Side-chain replacements in a minibinder against a bacterial PIN domain-containing protein

The target is a bacterial PIN domain-containing protein: MKVLFDTNIVLDVLLKREPFYTSASQLMSKVEQQEIEGYLSATTITTVFYLLAKSLDKNAAQHYLKLILQLFQIAAVNQIVIEQAVLSNFRDFEDAVLYQAAKQAQCEMIITRNLNDFKLASIPVMTAEQFLIHHMQ

The starting minibinder is: SRERRQFLRFELRLAKTYLEAMKERLQEKNAAGEGTEEERRRREEAIVEIKERLAIIRAIRARPLGADLSEEELKEHVRKANRIIERYRPL

Predicted starting complex, target first:
Amino acid sequence: MKVLFDTNIVLDVLLKREPFYTSASQLMSKVEQQEIEGYLSATTITTVFYLLAKSLDKNAAQHYLKLILQLFQIAAVNQIVIEQAVLSNFRDFEDAVLYQAAKQAQCEMIITRNLNDFKLASIPVMTAEQFLIHHMQ
Amino acid sequence: SRERRQFLRFELRLAKTYLEAMKERLQEKNAAGEGTEEERRRREEAIVEIKERLAIIRAIRARPLGADLSEEELKEHVRKANRIIERYRPL
Repeated sequence: MKVLFDTNIVLDVLLKREPFYTSASQLMSKVEQQEIEGYLSATTITTVFYLLAKSLDKNAAQHYLKLILQLFQIAAVNQIVIEQAVLSNFRDFEDAVLYQAAKQAQCEMIITRNLNDFKLASIPVMTAEQFLIHHMQ
Repeated sequence: SRERRQFLRFELRLAKTYLEAMKERLQEKNAAGEGTEEERRRREEAIVEIKERLAIIRAIRARPLGADLSEEELKEHVRKANRIIERYRPL
């Protein structure tokens, strides 16, 4: 199953942000075990680096990105993705880009903290906790 | 439980990643000659302890799931790694 992770899910794990850390890290553990195919939009990579460098330091940001690139496939952000995001009615442009990148990569699901941010998505959307409940092994 | 051990092995990988970053930062500071002789010596001691812990974590991570470590043994290794992180974070 190809699953795209919202940026905040990754940050919740890497910055140990409660109350979201446990479900997010359990889900990333399933990506590491290859029980799901994890995807991140290319814009998530740049955002994660910036926020980790600011919250921790540059060395930590670089090391965590090396880990992320071992675990996740990258959903490309090309001209078609951007054009479709610009034409979308999403409230947040970065969420529109993430959604369009998920579609181009043929992701079957989006994991997010805020279901309402993706209410216009035609792909199923769940929180990390909801995914674990419905897809627990 | 198998799922709990998988989670703890992943938590150990997160700790490993942070320890690697910390080691590199401390090595860079010492190479740059930052601080007093005592501060550099403190960083060298931290680097040695971090390297020893990383070797242990790498050995654990090299084992397939279902190898000999119990849930409680994995928890203890996570605790030890986190203690080292907290001890040397101010450096």

All structures and effects described here come from comparing computed predictions, not from measurements.

Could A46G in the starting binder weaken the interaction with the target? Unlikely; it is predicted to strengthen it greatly. Position 46 lies in the binder's second helix, and neither alanine nor glycine keeps a contact with the target there. The differences appear on the first helix, where binder Q6 gains a hydrogen bond to target E35, binder T17 now packs against target L67, and binder Y18 reaches target A60. Removing a methyl group may let the helices settle differently, but the contacts do not show how the effect travels. The A46G variant becomes the working design.

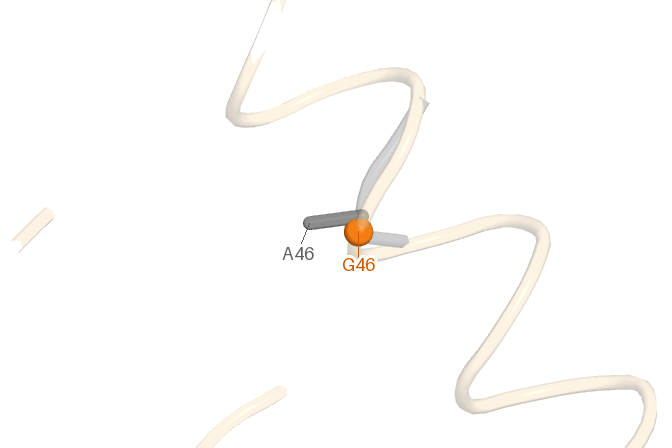
The A46G site, with no target residue near enough to draw; close-ups show the old side chain in gray, the new one in orange and any target residues in blue. Here and below, any dashes link polar atoms that lie close in one sampled model; the text goes by what most predictions agree on, which may be fewer bonds.

What is the verdict on A21V: tighter, looser or the same binding? Much looser, by prediction. Binder A21, on the first helix, nestles against target N59, A60 and H63, whereas the valine variant cannot be placed reliably on the target. Valine adds two methyl groups close to the backbone, so a likely explanation is that the two proteins approach too closely here to admit them. The working design keeps alanine.

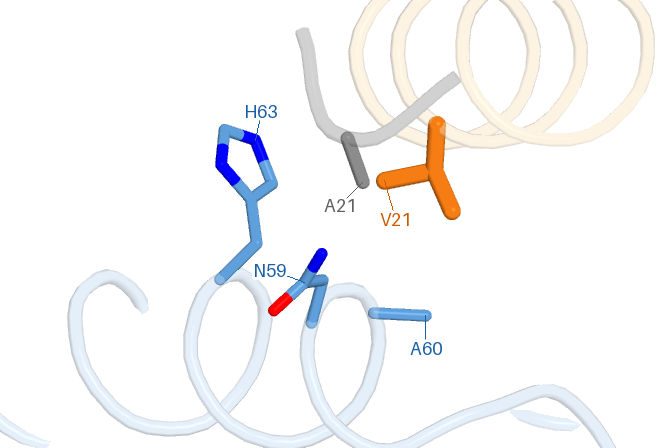
A21V on the binder, with target N59, A60 and H63.

How does the E3D variant stack up against the working design on binding? It is modelled as far behind. Binder E3, near the start of the first helix, only grazes target K30, yet with aspartate no dependable bound arrangement emerges. Aspartate keeps the negative charge on a side chain one carbon shorter, which may leave it too far from the lysine. So faint a contact does not readily explain so large a loss. E3 stays.

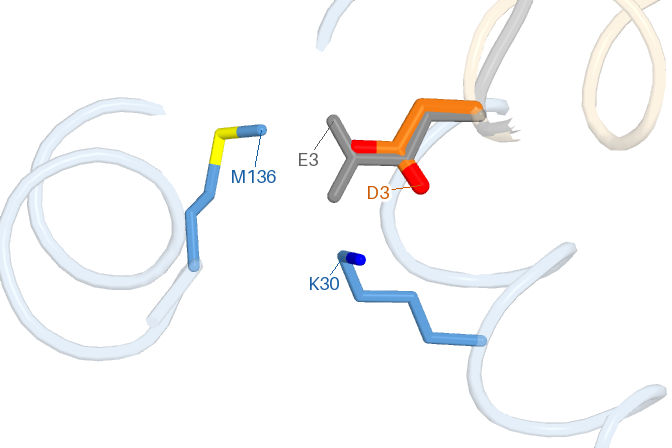
E3D overlaid on the working design's pose, with target K30 and M136.

Could T17Y weaken the binder's hold on the target? Yes, the prediction is a much weaker hold. Binder T17 sits midway along the first helix, packed against target H63, Y64 and L67. With tyrosine there, the binder's position on the target becomes uncertain. A site that suits a compact threonine probably has no room for a large aromatic ring, and the replacement is dropped.

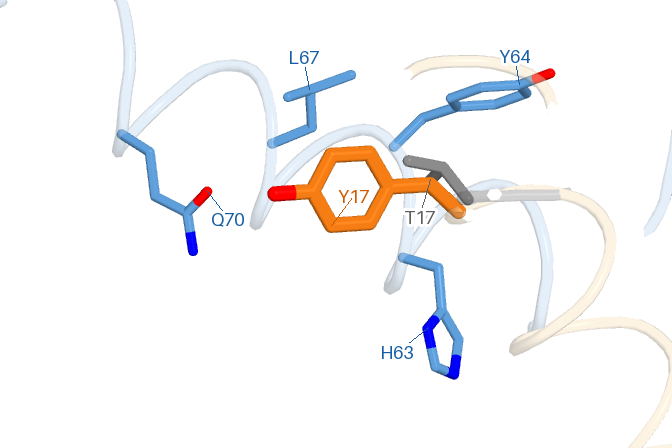
T17Y superimposed on the working design's pose, beside target H63, Y64, L67 and Q70.

Is binding tighter, looser or the same with T17K? It is expected to be far looser. Threonine's fit against target H63, Y64 and L67 again gives way to a complex that cannot be modelled with confidence. Lysine is slimmer and more flexible than tyrosine, but it is long and brings a charge to a largely nonpolar patch. Since both exceed threonine in size, crowding is a plausible shared cause. The working design is unchanged.

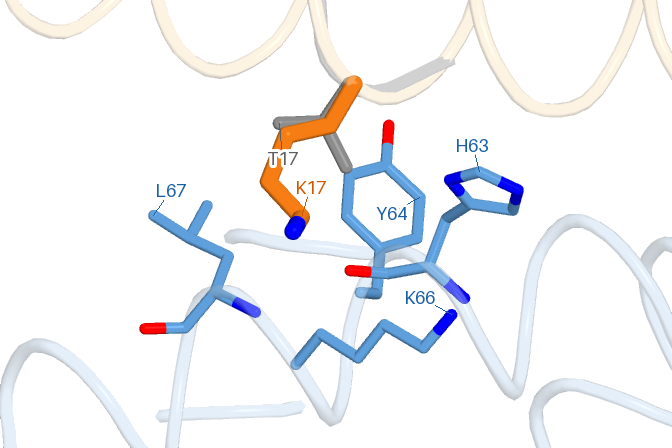
T17K laid over the working design's pose, with target H63, Y64, K66 and L67.

Where does the E3F variant stand against the working design? Far behind it in predicted binding. Phenylalanine puts an uncharged ring where binder E3 lightly touches target K30, and the variant finds no convincing placement. A ring cannot complement the lysine's charge as glutamate can. It also gives up an acidic residue near the helix's amino end, where negative charge generally steadies a helix. Either loss could contribute, and glutamate is retained.

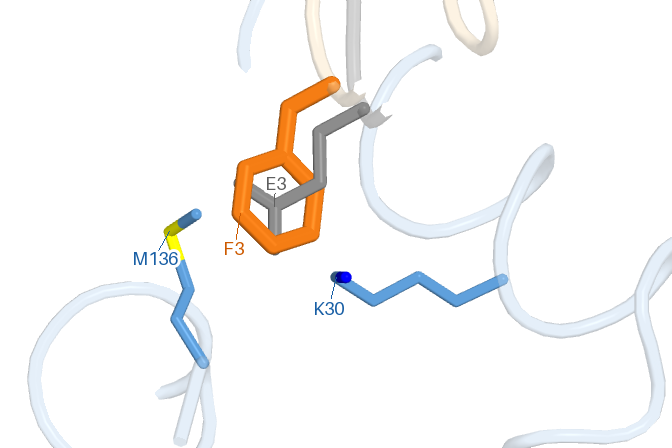
E3F overlaid on the working design's pose, near target K30 and M136.

Might E24Y weaken the interaction? Yes, it is computed to weaken it greatly. Binder E24, toward the far end of the first helix, forms a hydrogen bond with target H63, while tyrosine makes no lasting target contact. The binder also shifts on the target, losing the hydrogen bond from its Q6 to target E35 and the packing of its F10 against target S25. This suggests that E24 helps hold the whole helix in register. The replacement is not kept.

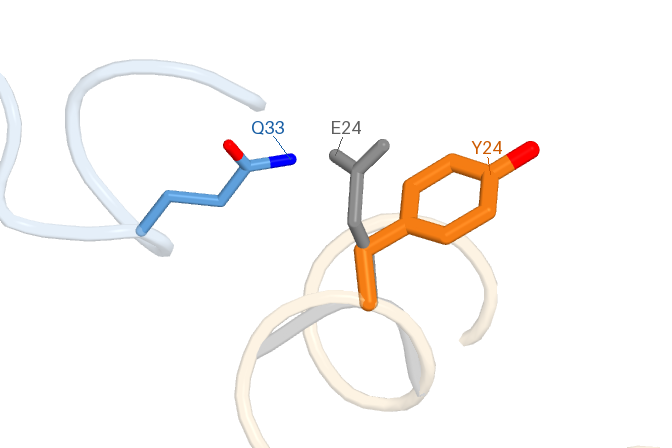
E24Y with the earlier binder laid onto the variant's pose, showing target Q33.

What is the call on E3I: tighter, looser or unchanged? Much looser, according to the prediction. The glancing contact between binder E3 and target K30 is exchanged for a variant with no well-defined bound position. Isoleucine is nonpolar and branched near the backbone, so it offers lysine no polar partner. Taken with aspartate and phenylalanine, it suggests that this position needs both the charge and the reach of glutamate, which remains in place.

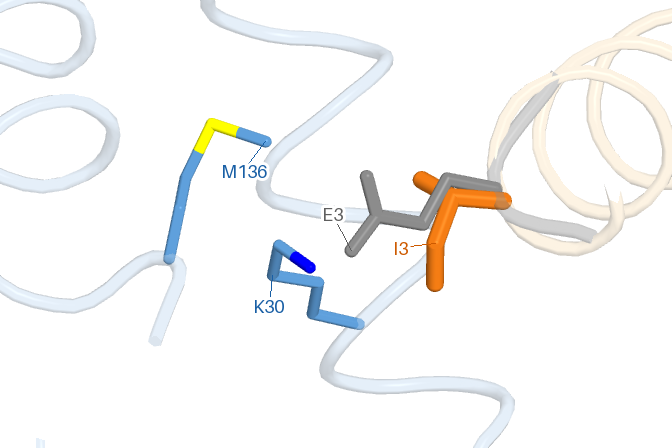
E3I superimposed on the working design's pose, with target K30 and M136.

How does the Q6N variant compare with the working design on binding? It is predicted to trail by a wide margin. Binder Q6, early in the first helix, lies against target Q33 and donates a hydrogen bond to target E35. Asparagine has the same amide group, but its variant yields no trustworthy complex. The side chain is one carbon shorter and may be unable to serve both target residues. The working design keeps glutamine.

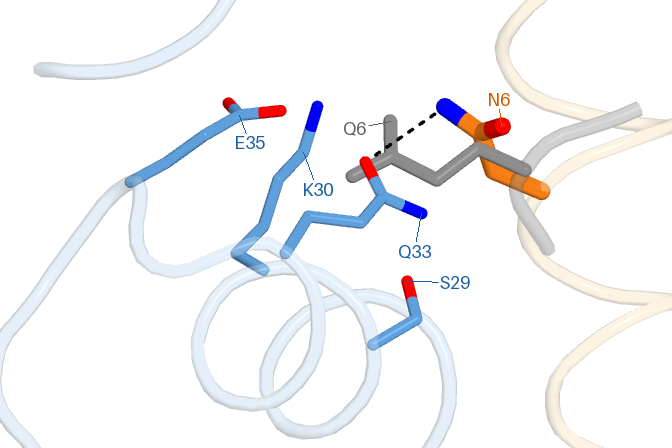
Q6N on the binder, among target S29, K30, Q33 and E35.

Could E24A loosen the interaction with the target? Yes, it is expected to loosen it severely. Alanine removes the carboxylate through which binder E24 bonds to target H63, and the binder no longer has a reliable modelled position. Alanine favors helices and is too small to be a likely source of clashes. With both a small and a large replacement faring badly, the missing polar contact is the simplest inference. E24 is retained.

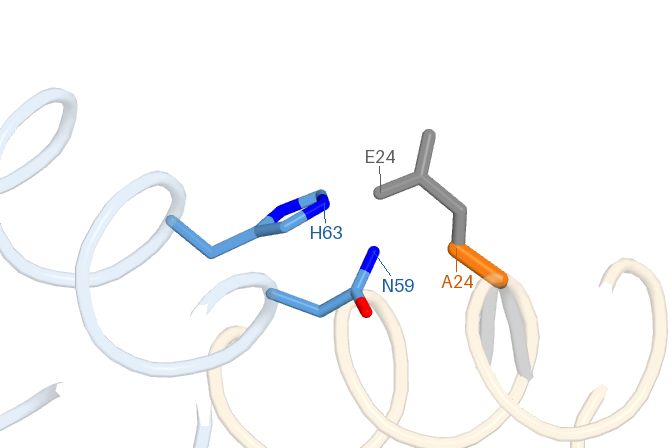
E24A laid over the working design's pose, with target N59 and H63.

Does R2K make binding tighter, looser or no different? Far looser, as modelled. In the working design, binder R2 at the start of the first helix forms a salt bridge with target E35. Lysine keeps the positive charge but holds no steady contact, and binder Q6 loses its hydrogen bond to that same glutamate. New packing between binder R25 and target D57 does not make up the difference. Arginine's longer reach and broad guanidinium group may help organize the contacts around target E35, and it stays.

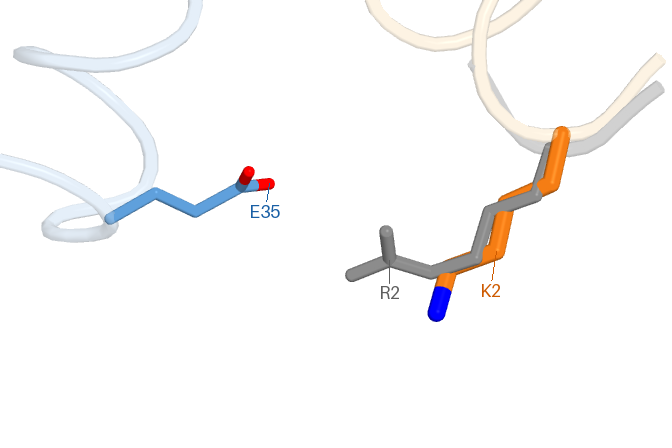
R2K on the binder, shown with target E35.

How does the E20R variant measure up to the working design? Its computed binding falls far behind. Binder E20, on the first helix, only brushes target H63, but with arginine the binder cannot be confidently positioned. So slight a contact says little about the cause. The added bulk or the reversed charge might disturb the neighboring binder residues that also meet target H63. Arginine is not carried forward.

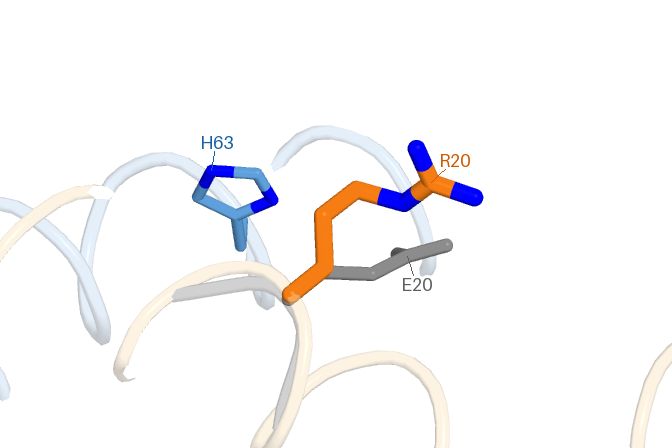
E20R overlaid on the working design's pose, next to target H63.

Could T17Q weaken the interaction? Yes, a large weakening is predicted. Where binder T17 fits against target H63, Y64 and L67, glutamine leaves the bound arrangement unresolved. Glutamine is neutral and polar like threonine, so neither charge nor an aromatic ring can account for every loss at this position. Tyrosine, lysine and glutamine are all longer than threonine and lack its branch near the backbone, which points to a need for a compact shape. Threonine stays.

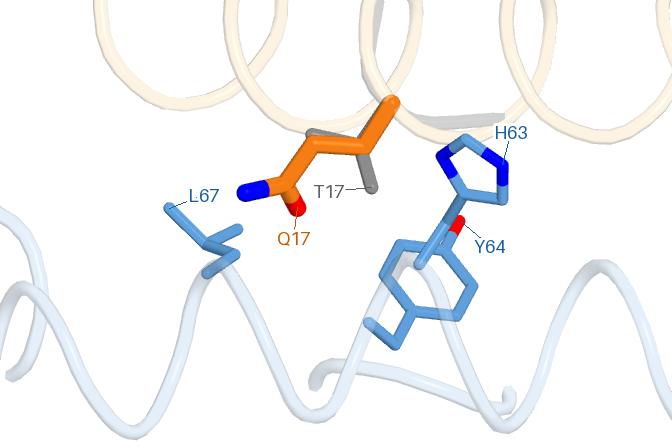
T17Q superimposed on the working design's pose, with target H63, Y64 and L67.

What is the verdict on E11R: tighter, looser or the same? Much looser in the prediction. Binder E11, on the first helix, makes a hydrogen bond with target Y21, and the arginine variant has no credible placement on the target. A carboxylate readily accepts a hydrogen bond from a tyrosine hydroxyl, whereas arginine is a donor, larger and opposite in charge. This one variant cannot separate those effects. The working design keeps E11.

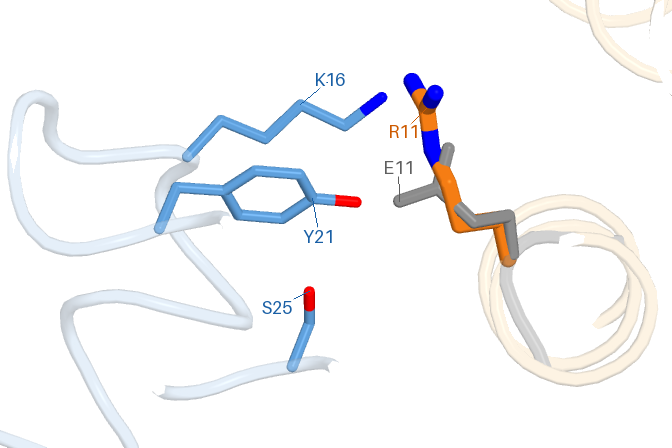
E11R laid over the working design's pose, with target K16, Y21 and S25.

How does the Q6I variant fare against the working design? It is expected to bind far less well. Binder Q6 supplies packing against target Q33 and a hydrogen bond to target E35, and with isoleucine the modelled complex becomes unreliable. Isoleucine might offer some packing, but its side chain cannot form hydrogen bonds. Alongside the asparagine result, this implies that the site wants a polar group at glutamine's length. The replacement is set aside.

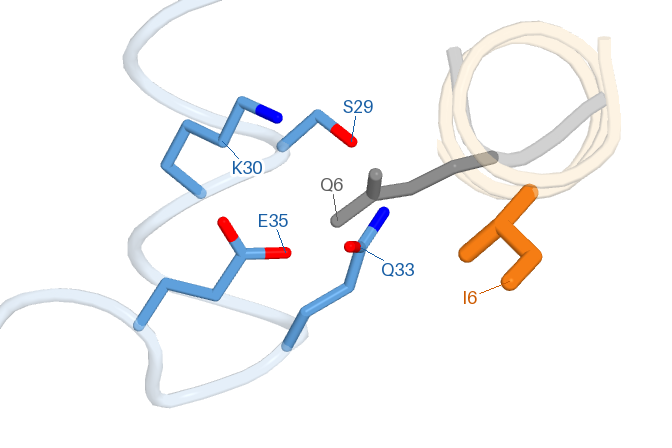
Q6I on the binder, with target S29, K30, Q33 and E35.

Could R13L weaken the interaction with the target? Unlikely; the prediction is that it strengthens it. Binder R13, in the middle of the first helix, forms a salt bridge with target E32, bonds to target Q70 and rests against target L67. Leucine gives up both polar links and packs against target E32 and L67. Elsewhere, binder Q6 gains a hydrogen bond to target S29, and the backbone of binder L14 gains one to target Y64. A shorter nonpolar side chain may let the helix seat more closely, while binder R61 on the second helix still pairs with the charge of target E32. R13L joins A46G in the working design.

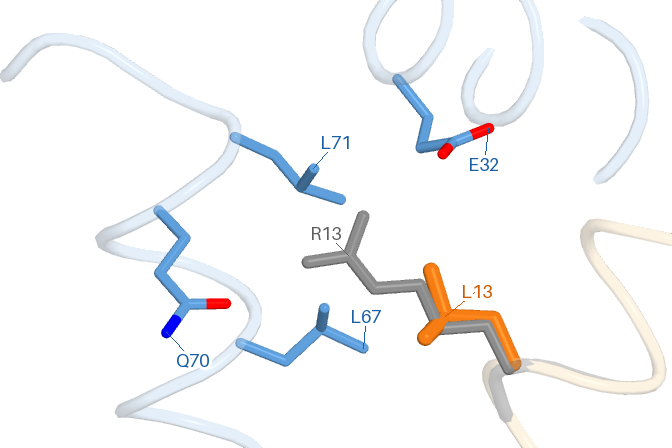
R13L on the binder, with target E32, L67, Q70 and L71.

Is binding tighter, looser or the same with E20A? About the same, by prediction. Binder E20 makes only marginal contact with target H63, and alanine does likewise. The glutamate therefore seems to contribute little. The earlier loss with E20R more probably reflects what arginine adds than what it removes, although that variant lacks R13L. With no clear gain, the working design keeps E20.

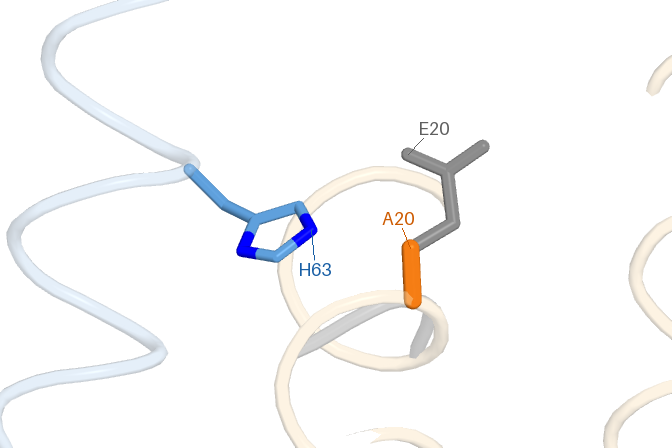
E20A on the binder, beside target H63.

How does the binder's L14V variant stack up against the working design? Roughly level in modelled binding. Binder L14, on the first helix, packs against target V13 and makes a backbone hydrogen bond with target Y64. Valine instead packs against target Y64, while binder F10 picks up the contact with target V13 and binder Q6 loses its bond to target S29. Neighboring nonpolar side chains appear able to share this surface in more than one way. The working design keeps leucine.

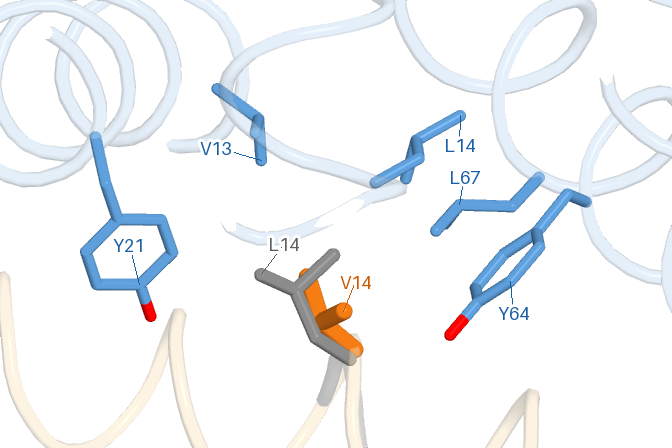
Binder replacement L14V, with the target's V13, L14, Y21, Y64 and L67.

The best design overall is A46G/R13L, which has a confidently modelled interface and is predicted to bind far better than the start: SRERRQFLRFELLLAKTYLEAMKERLQEKNAAGEGTEEERRRREEGIVEIKERLAIIRAIRARPLGADLSEEELKEHVRKANRIIERYRPL

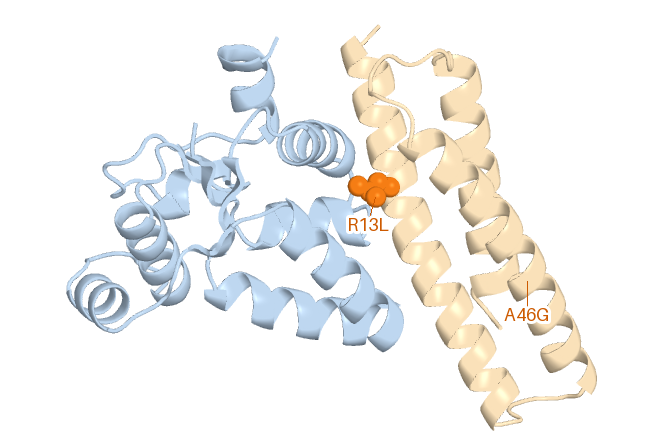
The whole final complex, with the target in pale blue, the binder in pale orange and the replacements A46G/R13L as orange spheres.

Against this target, the predictions favor a binder that presents one long helix with a mostly nonpolar middle. Binder F7 covers target S25 and Q26, binder F10 lies against target S25, M28, S29 and E32, and binder Y18 meets target A60 and Y64, though no variant tests these aromatic residues. Leucine is preferred to arginine at binder position 13, and leucine or valine serves at 14. The stretch facing target H63 appears to need small side chains, threonine at 17 and alanine at 21. Away from the interface, glycine is strongly favored over alanine at binder position 46, for reasons the contacts leave open.

Around that middle, the predictions favor polar side chains of particular length and charge: binder R2 and Q6 near target E35, binder E3 in a salt bridge with target K30 in the final model, binder E11 at target Y21, and binder E24 at target H63. Binder R25, E28 and R61 add untested polar links to target D57, N59 and E32, respectively. Binder position 20 accepts glutamate or alanine. The changes to avoid are added bulk at binder positions 17 and 21, arginine at 11 or 20, and shortening or stripping the polar groups at 2, 3, 6 and 24, where even replacements as mild as R2K, E3D and Q6N carry a large predicted cost.